# A minibinder for the nitrate reductase molybdenum cofactor assembly chaperone

The target, a bacterial nitrate reductase molybdenum cofactor assembly chaperone: MMIATATVLDHLAALITYPGEKYLERLRDSWVALAREYPAAAETLQPFIEYSAKLDVAELEEAYTRTFDINPVCCLEVGWQLFGEEYERGAFLVKMRQALRENGLSESTELPDHLCHILPLLGRLDTAGAGPLVTACVLPAIDKMIAGFTDAKNPFECVLKTIRSVLRERYAATSGGNSVE

The starting binder, 71 residues long: FREQLREAMKKYVKEILELGSPEQLEEFREILETFERFDELSDRGEGGKFSMSEVIKLYRDVKHFHNYVRR

Backbone model:
């Protein structure tokens, strides 16, 4: 977060960014922003809010690592979900790195196809630019991430469902429009 | 869980050593030494001398360096 006013997509990215210093403060800020614009999504997020309030940062770091970092099935990298180890992921990474650069977004130590980068990028694009990326790539990848949660008790699942619901609502005109060519 | 992190780190370390430039491998040396100590202690059943937070930090240092090498 580098600007005075974060977008709702920046707040969604904060939800799935590694829970380091001040994560709980950022989580509260994100919930407030989300509740204002997407109240149904904020309700979907509520079980994660309740869960995280019972944990310290070290416990959240462990839960995040167990859920995402060490688990390729639920991996938060869009290109991995779409292409796995195929050559096409490399091409996707190059495109995402270029898009981040063109939109003035910094790359963290996560790869450029991680949701922590993709979500802020979507907020910098107009709907015509973002819609195809969301429909063809981001939503299908999130569906695959969610499908990897076979234990219904992992609260990070509702974080991904929250992100999915916001993206569906925000870009609905693109996904419901005429065929994309 | 500790064993999953250990195995993931072994894989990343192997790839870093295979792909890294000489300059990158010099930058990696301290992380590698820490991992080798953890791995040796783990072989002896003494991996608990690293707290879970320390193991996770080591894992993320290794993972981030792997990302850096592959850029």
């Amino acid at each position: 977060m580098m600007i005075a006013t974060a977008t709702v997509l920046d707040h969604l990215a904060a939800l799935i960014t590694y829970p380091g210093e001040k994560y709980l403060e950022r989580l509260r800020d994100s919930w407030v922003a989300l509740a204002r614009e997407y109240p149904a999504a904020a309700e979907t997020l509520q079980p994660f809010i309740e869960y995280s309030a019972k944990l310290d940062v070290a416990e959240l770091e462990e839960a995040y690592t167990r859920t995402f970092d060490i688990n390729p099935v639920c991996c938060l990298e869009v290109g991995w979900q779409l292409f796995g180890e195929e050559y096409e992921r490399g091409a996707f990474l190059v495109k995402m790195r270029q898009a981040l650069r063109e939109n003035g977004l910094s790359e963290s130590t996560e790869l450029p196809d991680h949701l922590c980068h993709i979500l802020p990028l979507l907020g910098r694009l107009d709907t015509a630019g973002a819609g195809p990326l969301v429909t063809a790539c981001v939503l299908p990848a999130i569906d695959k991430m969610i499908a990897g949660f076979t234990d219904a008790k992992n609260p990070f699942e509702c974080v991904l469902k929250t992100i999915r619901s916001v993206l569906r609502e925000r870009y609905a005109a693109t996904s419901g429009g005429n065929s994309v060519e | 869980f500790r064993e999953q992190l250990r195995e993931a780190m072994k894989k990343y370390v192997k790839e870093i050593l295979e792909l890294g430039s000489p300059e990158q491998l010099e930058e990696f040396r301290e992380i590698l030494e820490t991992f080798e100590r953890f791995d040796e202690l783990s072989d002896r059943g003494e991996g608990g001398k690293f707290s879970m937070s320390e193991v996770i930090k080591l894992y993320r240092d290794v993972k981030h360096f792997h990302n850096y090498v592959r850029r």

The target site is largely acidic. A helical stretch presents Glu61, Glu62 and Asp69 alongside Thr65, Arg66 and the nonpolar Ile70. Loops supply Tyr18, Glu77 and the run from Glu107 to Leu111, while Arg89 and Arg97 add positive charge. The binder meets this surface with helix 3, joined by Leu5 in helix 1 and the terminal residues Phe1 and Arg71.

All structures and binding outcomes here are computed predictions, with none measured in an experiment. Each trial alters the template, meaning the best design so far.

## The N-terminus and helix 3

What happens when Phe1→Met at the N-terminus joins Ile56→Ala and Asn67→Trp in helix 3? Computed binding goes down sharply, and the template stays. In the template, Phe1 rests against target Glu62, Thr65, Arg66 and Ile70, Ile56 touches target Glu62, and Asn67 hydrogen-bonds to the backbone of target Thr109. The variant cannot be placed reliably, so its contacts are unknown. Lost packing or the bulk of tryptophan could be responsible.

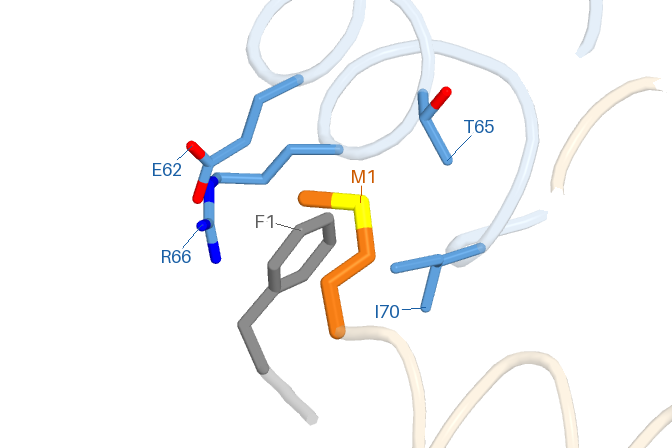
Phe1→Met beside target Glu62, Thr65, Arg66 and Ile70, with the old side chain gray, the new one orange and target residues blue. Throughout, dashed lines are the polar contacts of just the one model drawn; the description keeps to bonds found in a majority of the models.

How does Phe1→Asn fare with Lys63→Arg and His64→Glu in helix 3? The set is predicted to be harmful and is dropped. Small, polar Asn1 only grazes the surface that phenylalanine covers. Arg63 keeps the salt bridge to target Glu110 and adds bridges to Asp69 and Glu77, while Glu64 preserves the hydrogen bond to target Thr109. Binder Arg70 also comes near target Arg89, a like charge. Losing the ring or adding an acid to an acidic site may outweigh the new bridges.

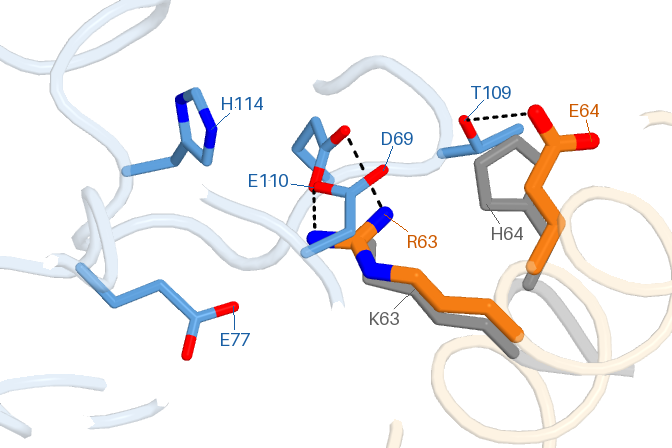
Lys63→Arg and His64→Glu with target Asp69, Glu77, Thr109 and Glu110.

What do Arg60→Trp, His64→Ala and Asn67→Phe do along helix 3? They send computed binding far down and are not kept. Trp60 lies against target Tyr18, Tyr64 and Asp69 and hydrogen-bonds to Thr65, but arginine's salt bridges to Asp69 and Glu110 are gone. Ala64 and Phe67 give up the hydrogen bonds to target Thr109. Stripping so much polar pairing at once may be the cost, though no single substitution can be blamed.

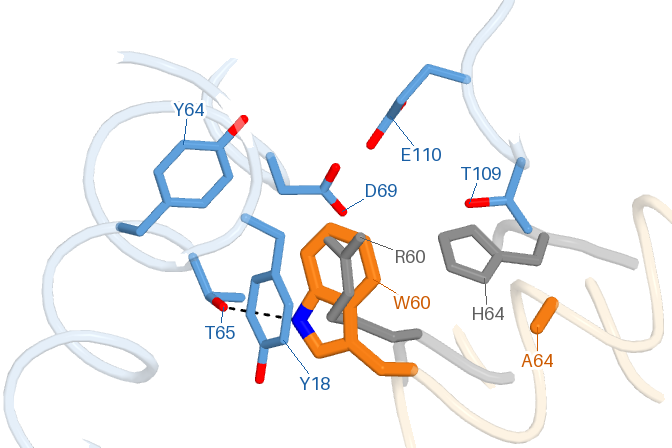
Arg60→Trp and His64→Ala with target Tyr18, Tyr64, Asp69, Thr109 and Glu110.

## The C-terminal residue

What does Arg71→Gln do at the binder's end? Computed binding holds steady, and the template keeps arginine. Arg71 forms a salt bridge with target Glu107 but also sits near the positive target Arg97. Glutamine hardly reaches either, so an attraction and a repulsion may be disappearing together.

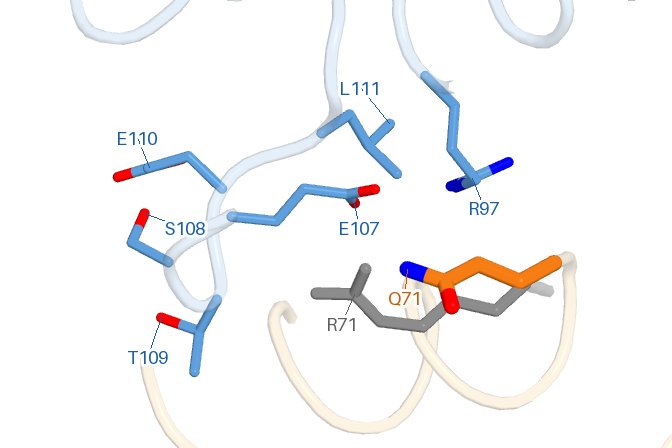
Arg71→Gln near target Arg97 and the loop from Glu107 to Leu111.

## The middle of helix 3

What follows from Tyr59→Phe, which removes a hydroxyl? Computed binding goes up, and this becomes the template. Tyrosine presses against target Thr65 and Asp69 and hydrogen-bonds to the Asp69 backbone. Phenylalanine loses that bond but keeps the packing and extends it to target Ile70, while binder Arg70 comes near target Arg89. A hydroxyl must shed water to enter an interface, and here its bond may not repay that cost.

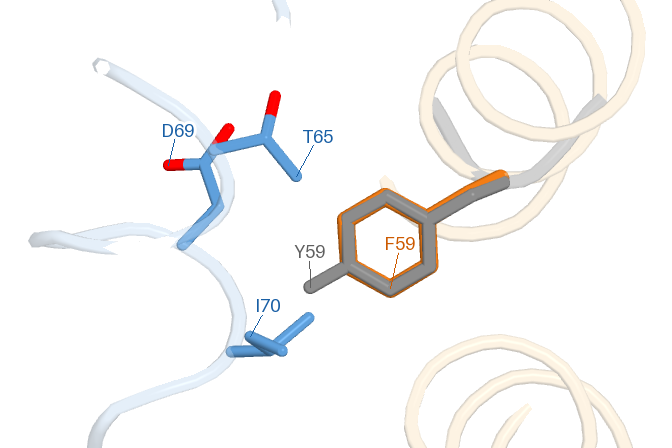
Tyr59→Phe against target Thr65, Asp69 and Ile70.

How does His64→Ile fare farther along the helix? It is predicted to be helpful and is carried forward. Isoleucine gives up histidine's hydrogen bond to target Thr109 but still lies against that residue, whose methyl group may suit a nonpolar partner. Elsewhere, target Glu61 gains packing from binder Ile56 and a salt bridge from binder Lys57, so the benefit may be partly indirect.

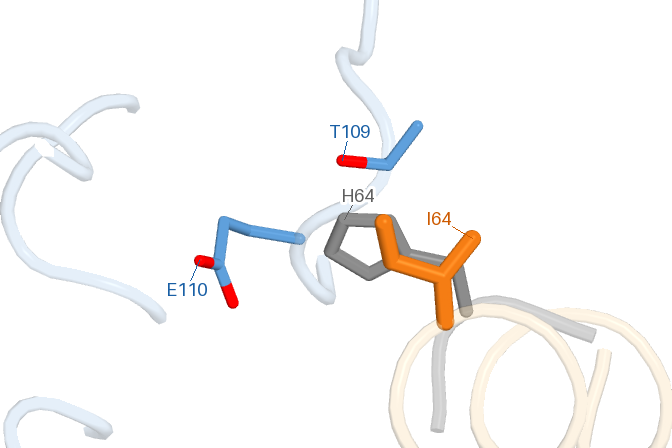
His64→Ile beside target Thr109 and Glu110.

What if Arg60→Gln removes a positive charge? The substitution is predicted to be harmless, but the template stays. Glutamine still touches target Tyr18 and trades salt bridges with Asp69 and Glu110 for hydrogen bonds with Thr65 and Asp69. Binder Lys63 picks up a bridge to target Asp69, while binder Lys57 loses its bridge to Glu61. The new polar contacts seem to offset the losses.

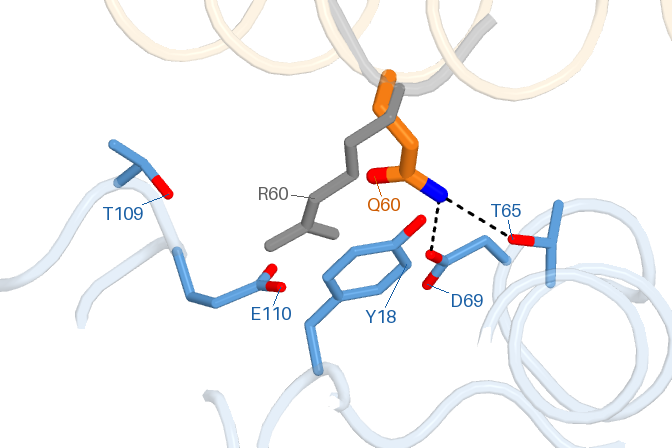
Arg60→Gln among target Tyr18, Thr65, Asp69 and Glu110.

What is the effect of Lys63→Pro? Computed binding goes down steeply, so lysine stays. Lys63 lies along target Asp69 and pairs with Glu110, whereas the variant has no dependable position on the target. Proline lacks the backbone amide hydrogen that a helix uses, so it probably distorts helix 3.

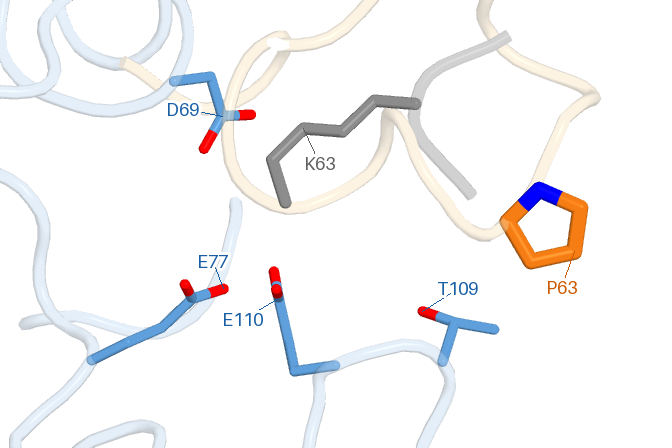
Lys63→Pro, laid onto the template's pose, near target Asp69, Glu77 and Glu110.

How does Gln4→Met in helix 1 combine with Arg60→Lys and Lys63→Arg? Computed binding is about level, and none is adopted. Met4 settles against target Ile70, which glutamine only brushes, and Arg63 adds salt bridges to target Asp69 and Glu77. However, Lys60 loses arginine's bridges and retains only target Tyr18, and binder Ile56 and Lys57 let go of target Glu61. Gains and losses plausibly cancel.

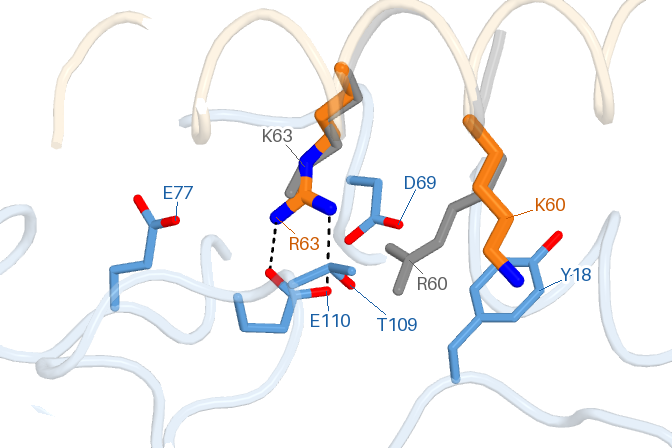
Lys63→Arg and Arg60→Lys with target Tyr18, Asp69, Glu77 and Glu110.

What about Lys63→His alone? It is predicted to be harmless, leaving the template as it is. Histidine stays against target Asp69 without the bridge to Glu110, and binder Ile56 gains contact with target Thr65. That bridge appears dispensable, which supports reading the proline result as a backbone problem.

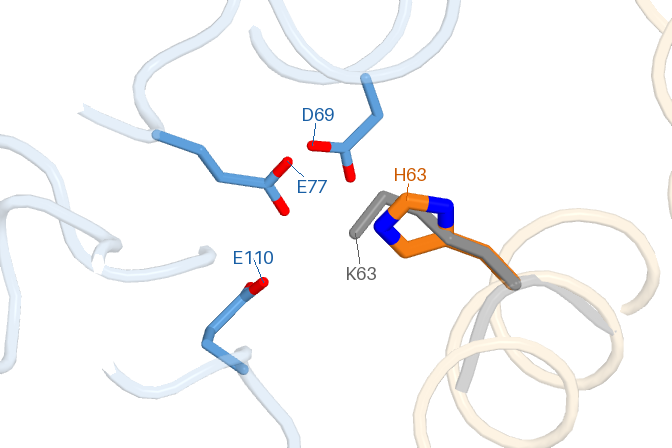
Lys63→His beside target Asp69, Glu77 and Glu110.

What comes of Leu41→Ala in helix 2 with Ile56→Val and Lys63→Arg in helix 3? Together they raise computed binding, and all enter the template. Position 41 has no lasting target contact either way, and Val56 touches target Glu61 and Glu62 as isoleucine does. Arg63 exchanges the bridge to target Glu110 for bridges to Asp69 and Glu77. Its broad charged group may suit this acidic cluster, but it also appears in sets that bring no gain, so the credit belongs to the combination.

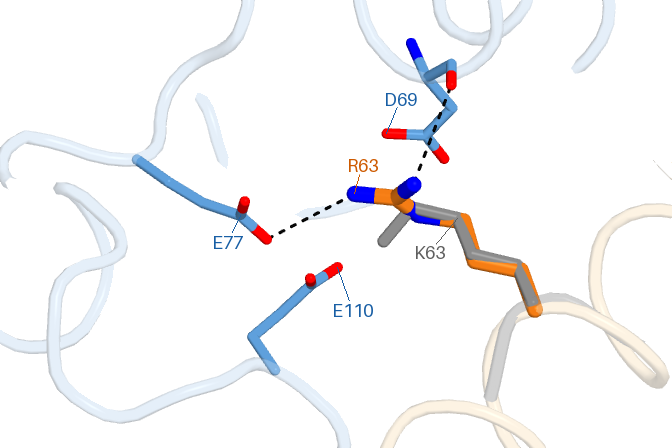
Lys63→Arg among target Asp69, Glu77 and Glu110.

## Across the interface, from helix 1 to the C-terminus

What happens with Leu5→Arg, Phe59→His and Arg71→Gln? The set is predicted to be very harmful and is discarded. In the template, Leu5 and Phe59 both cover target Ile70, and Arg71 engages target Glu107 and the Ser108 backbone. No trustworthy arrangement emerges for the variant. Since Arg71→Gln alone is neutral on an earlier template, suspicion falls on the polar replacements beside target Ile70.

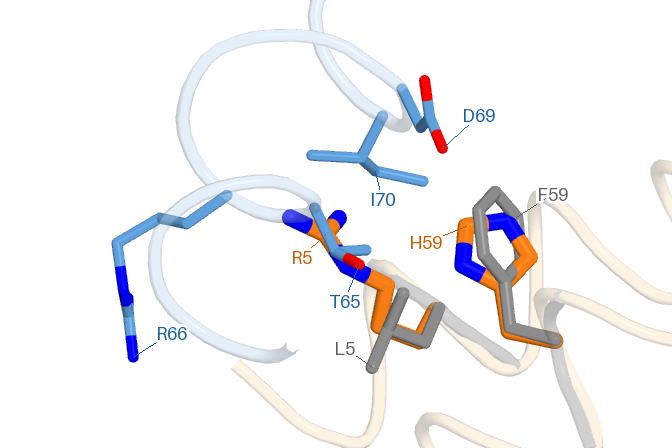
Leu5→Arg and Phe59→His, laid onto the template's pose, with target Thr65, Arg66, Asp69 and Ile70.

How does Lys57→Arg fare early in helix 3? Computed binding is essentially unchanged, and lysine remains. Arginine keeps the salt bridge to target Glu61 and adds packing against it, suggesting that either positive side chain serves.

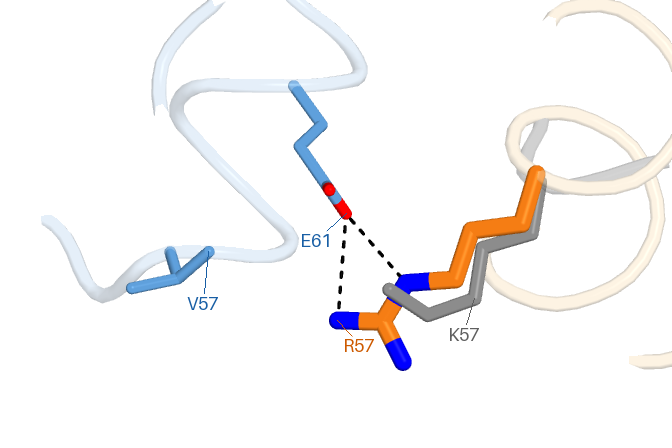
Binder Lys57→Arg beside target Val57 and Glu61.

And Arg70→Lys, at the other end of that helix? It is predicted to be harmless but is not adopted. Binder Arg70 sits near target Arg89, whereas lysine makes no persistent target contact. Relieving this like-charge approach brings no gain, so the repulsion is probably mild.

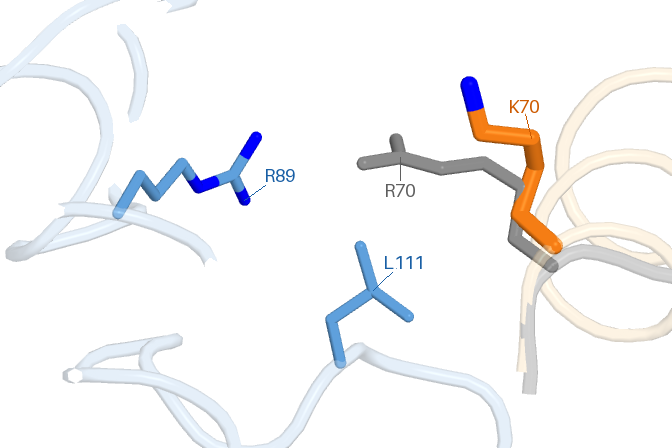
Binder Arg70→Lys near target Arg89 and Leu111.

What does Arg60→Gln do now that binder position 63 is arginine? Computed binding again stays level, and Arg60 is retained. Glutamine keeps target Tyr18 and replaces the salt bridges with hydrogen bonds to Thr65 and Asp69, while binder Arg63 loses its bridge to target Glu77. Position 60 seems able to work without a charge.

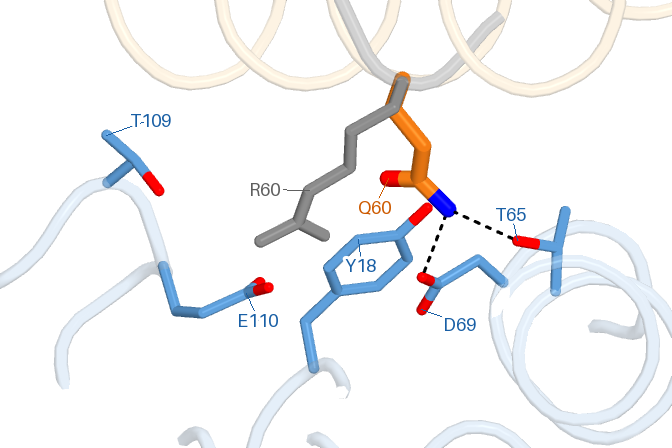
Arg60→Gln with target Tyr18, Thr65, Asp69 and Glu110.

What results from Leu5→Tyr, Phe59→Ile and Arg60→Thr? Computed binding goes down by a wide margin, and the template stands. Leu5 and Phe59 normally meet target Ile70, and Arg60 bridges to target Asp69 and Glu110. The variant's placement is too uncertain to describe new contacts. Reshaping the nonpolar pair may spoil its fit, and the beta-branched isoleucine and threonine may strain the helix, but these effects cannot be separated.

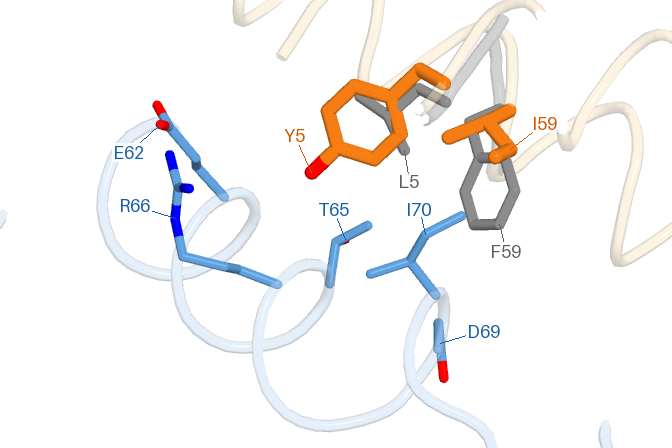
Leu5→Tyr and Phe59→Ile, laid onto the template's pose, with target Glu62, Thr65, Arg66, Asp69 and Ile70.

## The whole interface

The best design carries Leu41→Ala, Ile56→Val, Tyr59→Phe, Lys63→Arg and His64→Ile. Its computed binding is far above that of the starting binder, and its interface is predicted with confidence.

Its sequence: FREQLREAMKKYVKEILELGSPEQLEEFREILETFERFDEASDRGEGGKFSMSEVVKLFRDVRIFHNYVRR

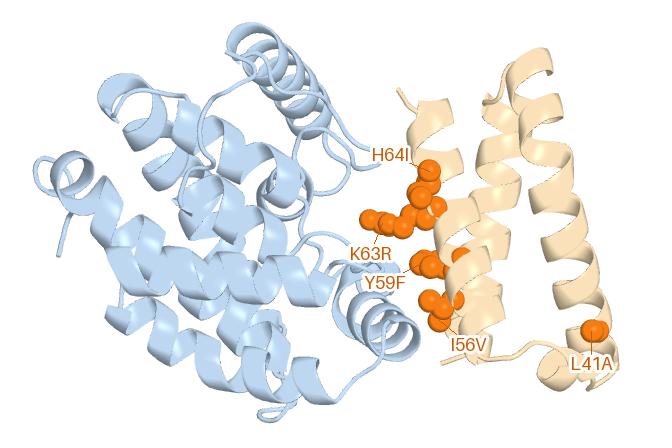
The whole complex, with the target pale blue, the binder pale orange and side chains that differ from the start as orange spheres.

Although the site is acidic, the clearest predicted gains come from nonpolar side chains: phenylalanine at binder position 59 against target Thr65, Asp69 and Ile70, and isoleucine at 64 against target Thr109. Binder Phe1, Leu5, Met52 and Val56 extend the packing, and Asn67 holds the target's Thr109 backbone, though none of these is tested alone.

Around that packing, the predictions favor positive or hydrogen-bonding side chains facing the target's acids. Lysine or arginine serves at binder position 57, and arginine or glutamine at 60. The best design has arginine at 63, where lysine and histidine perform alike on an earlier template. Positions 70 and 71 tolerate the polar replacements tried.

The predictions disfavor proline within helix 3, along with combinations that replace Phe1, put a bulky aromatic at 67, or disturb Leu5 and Phe59 together.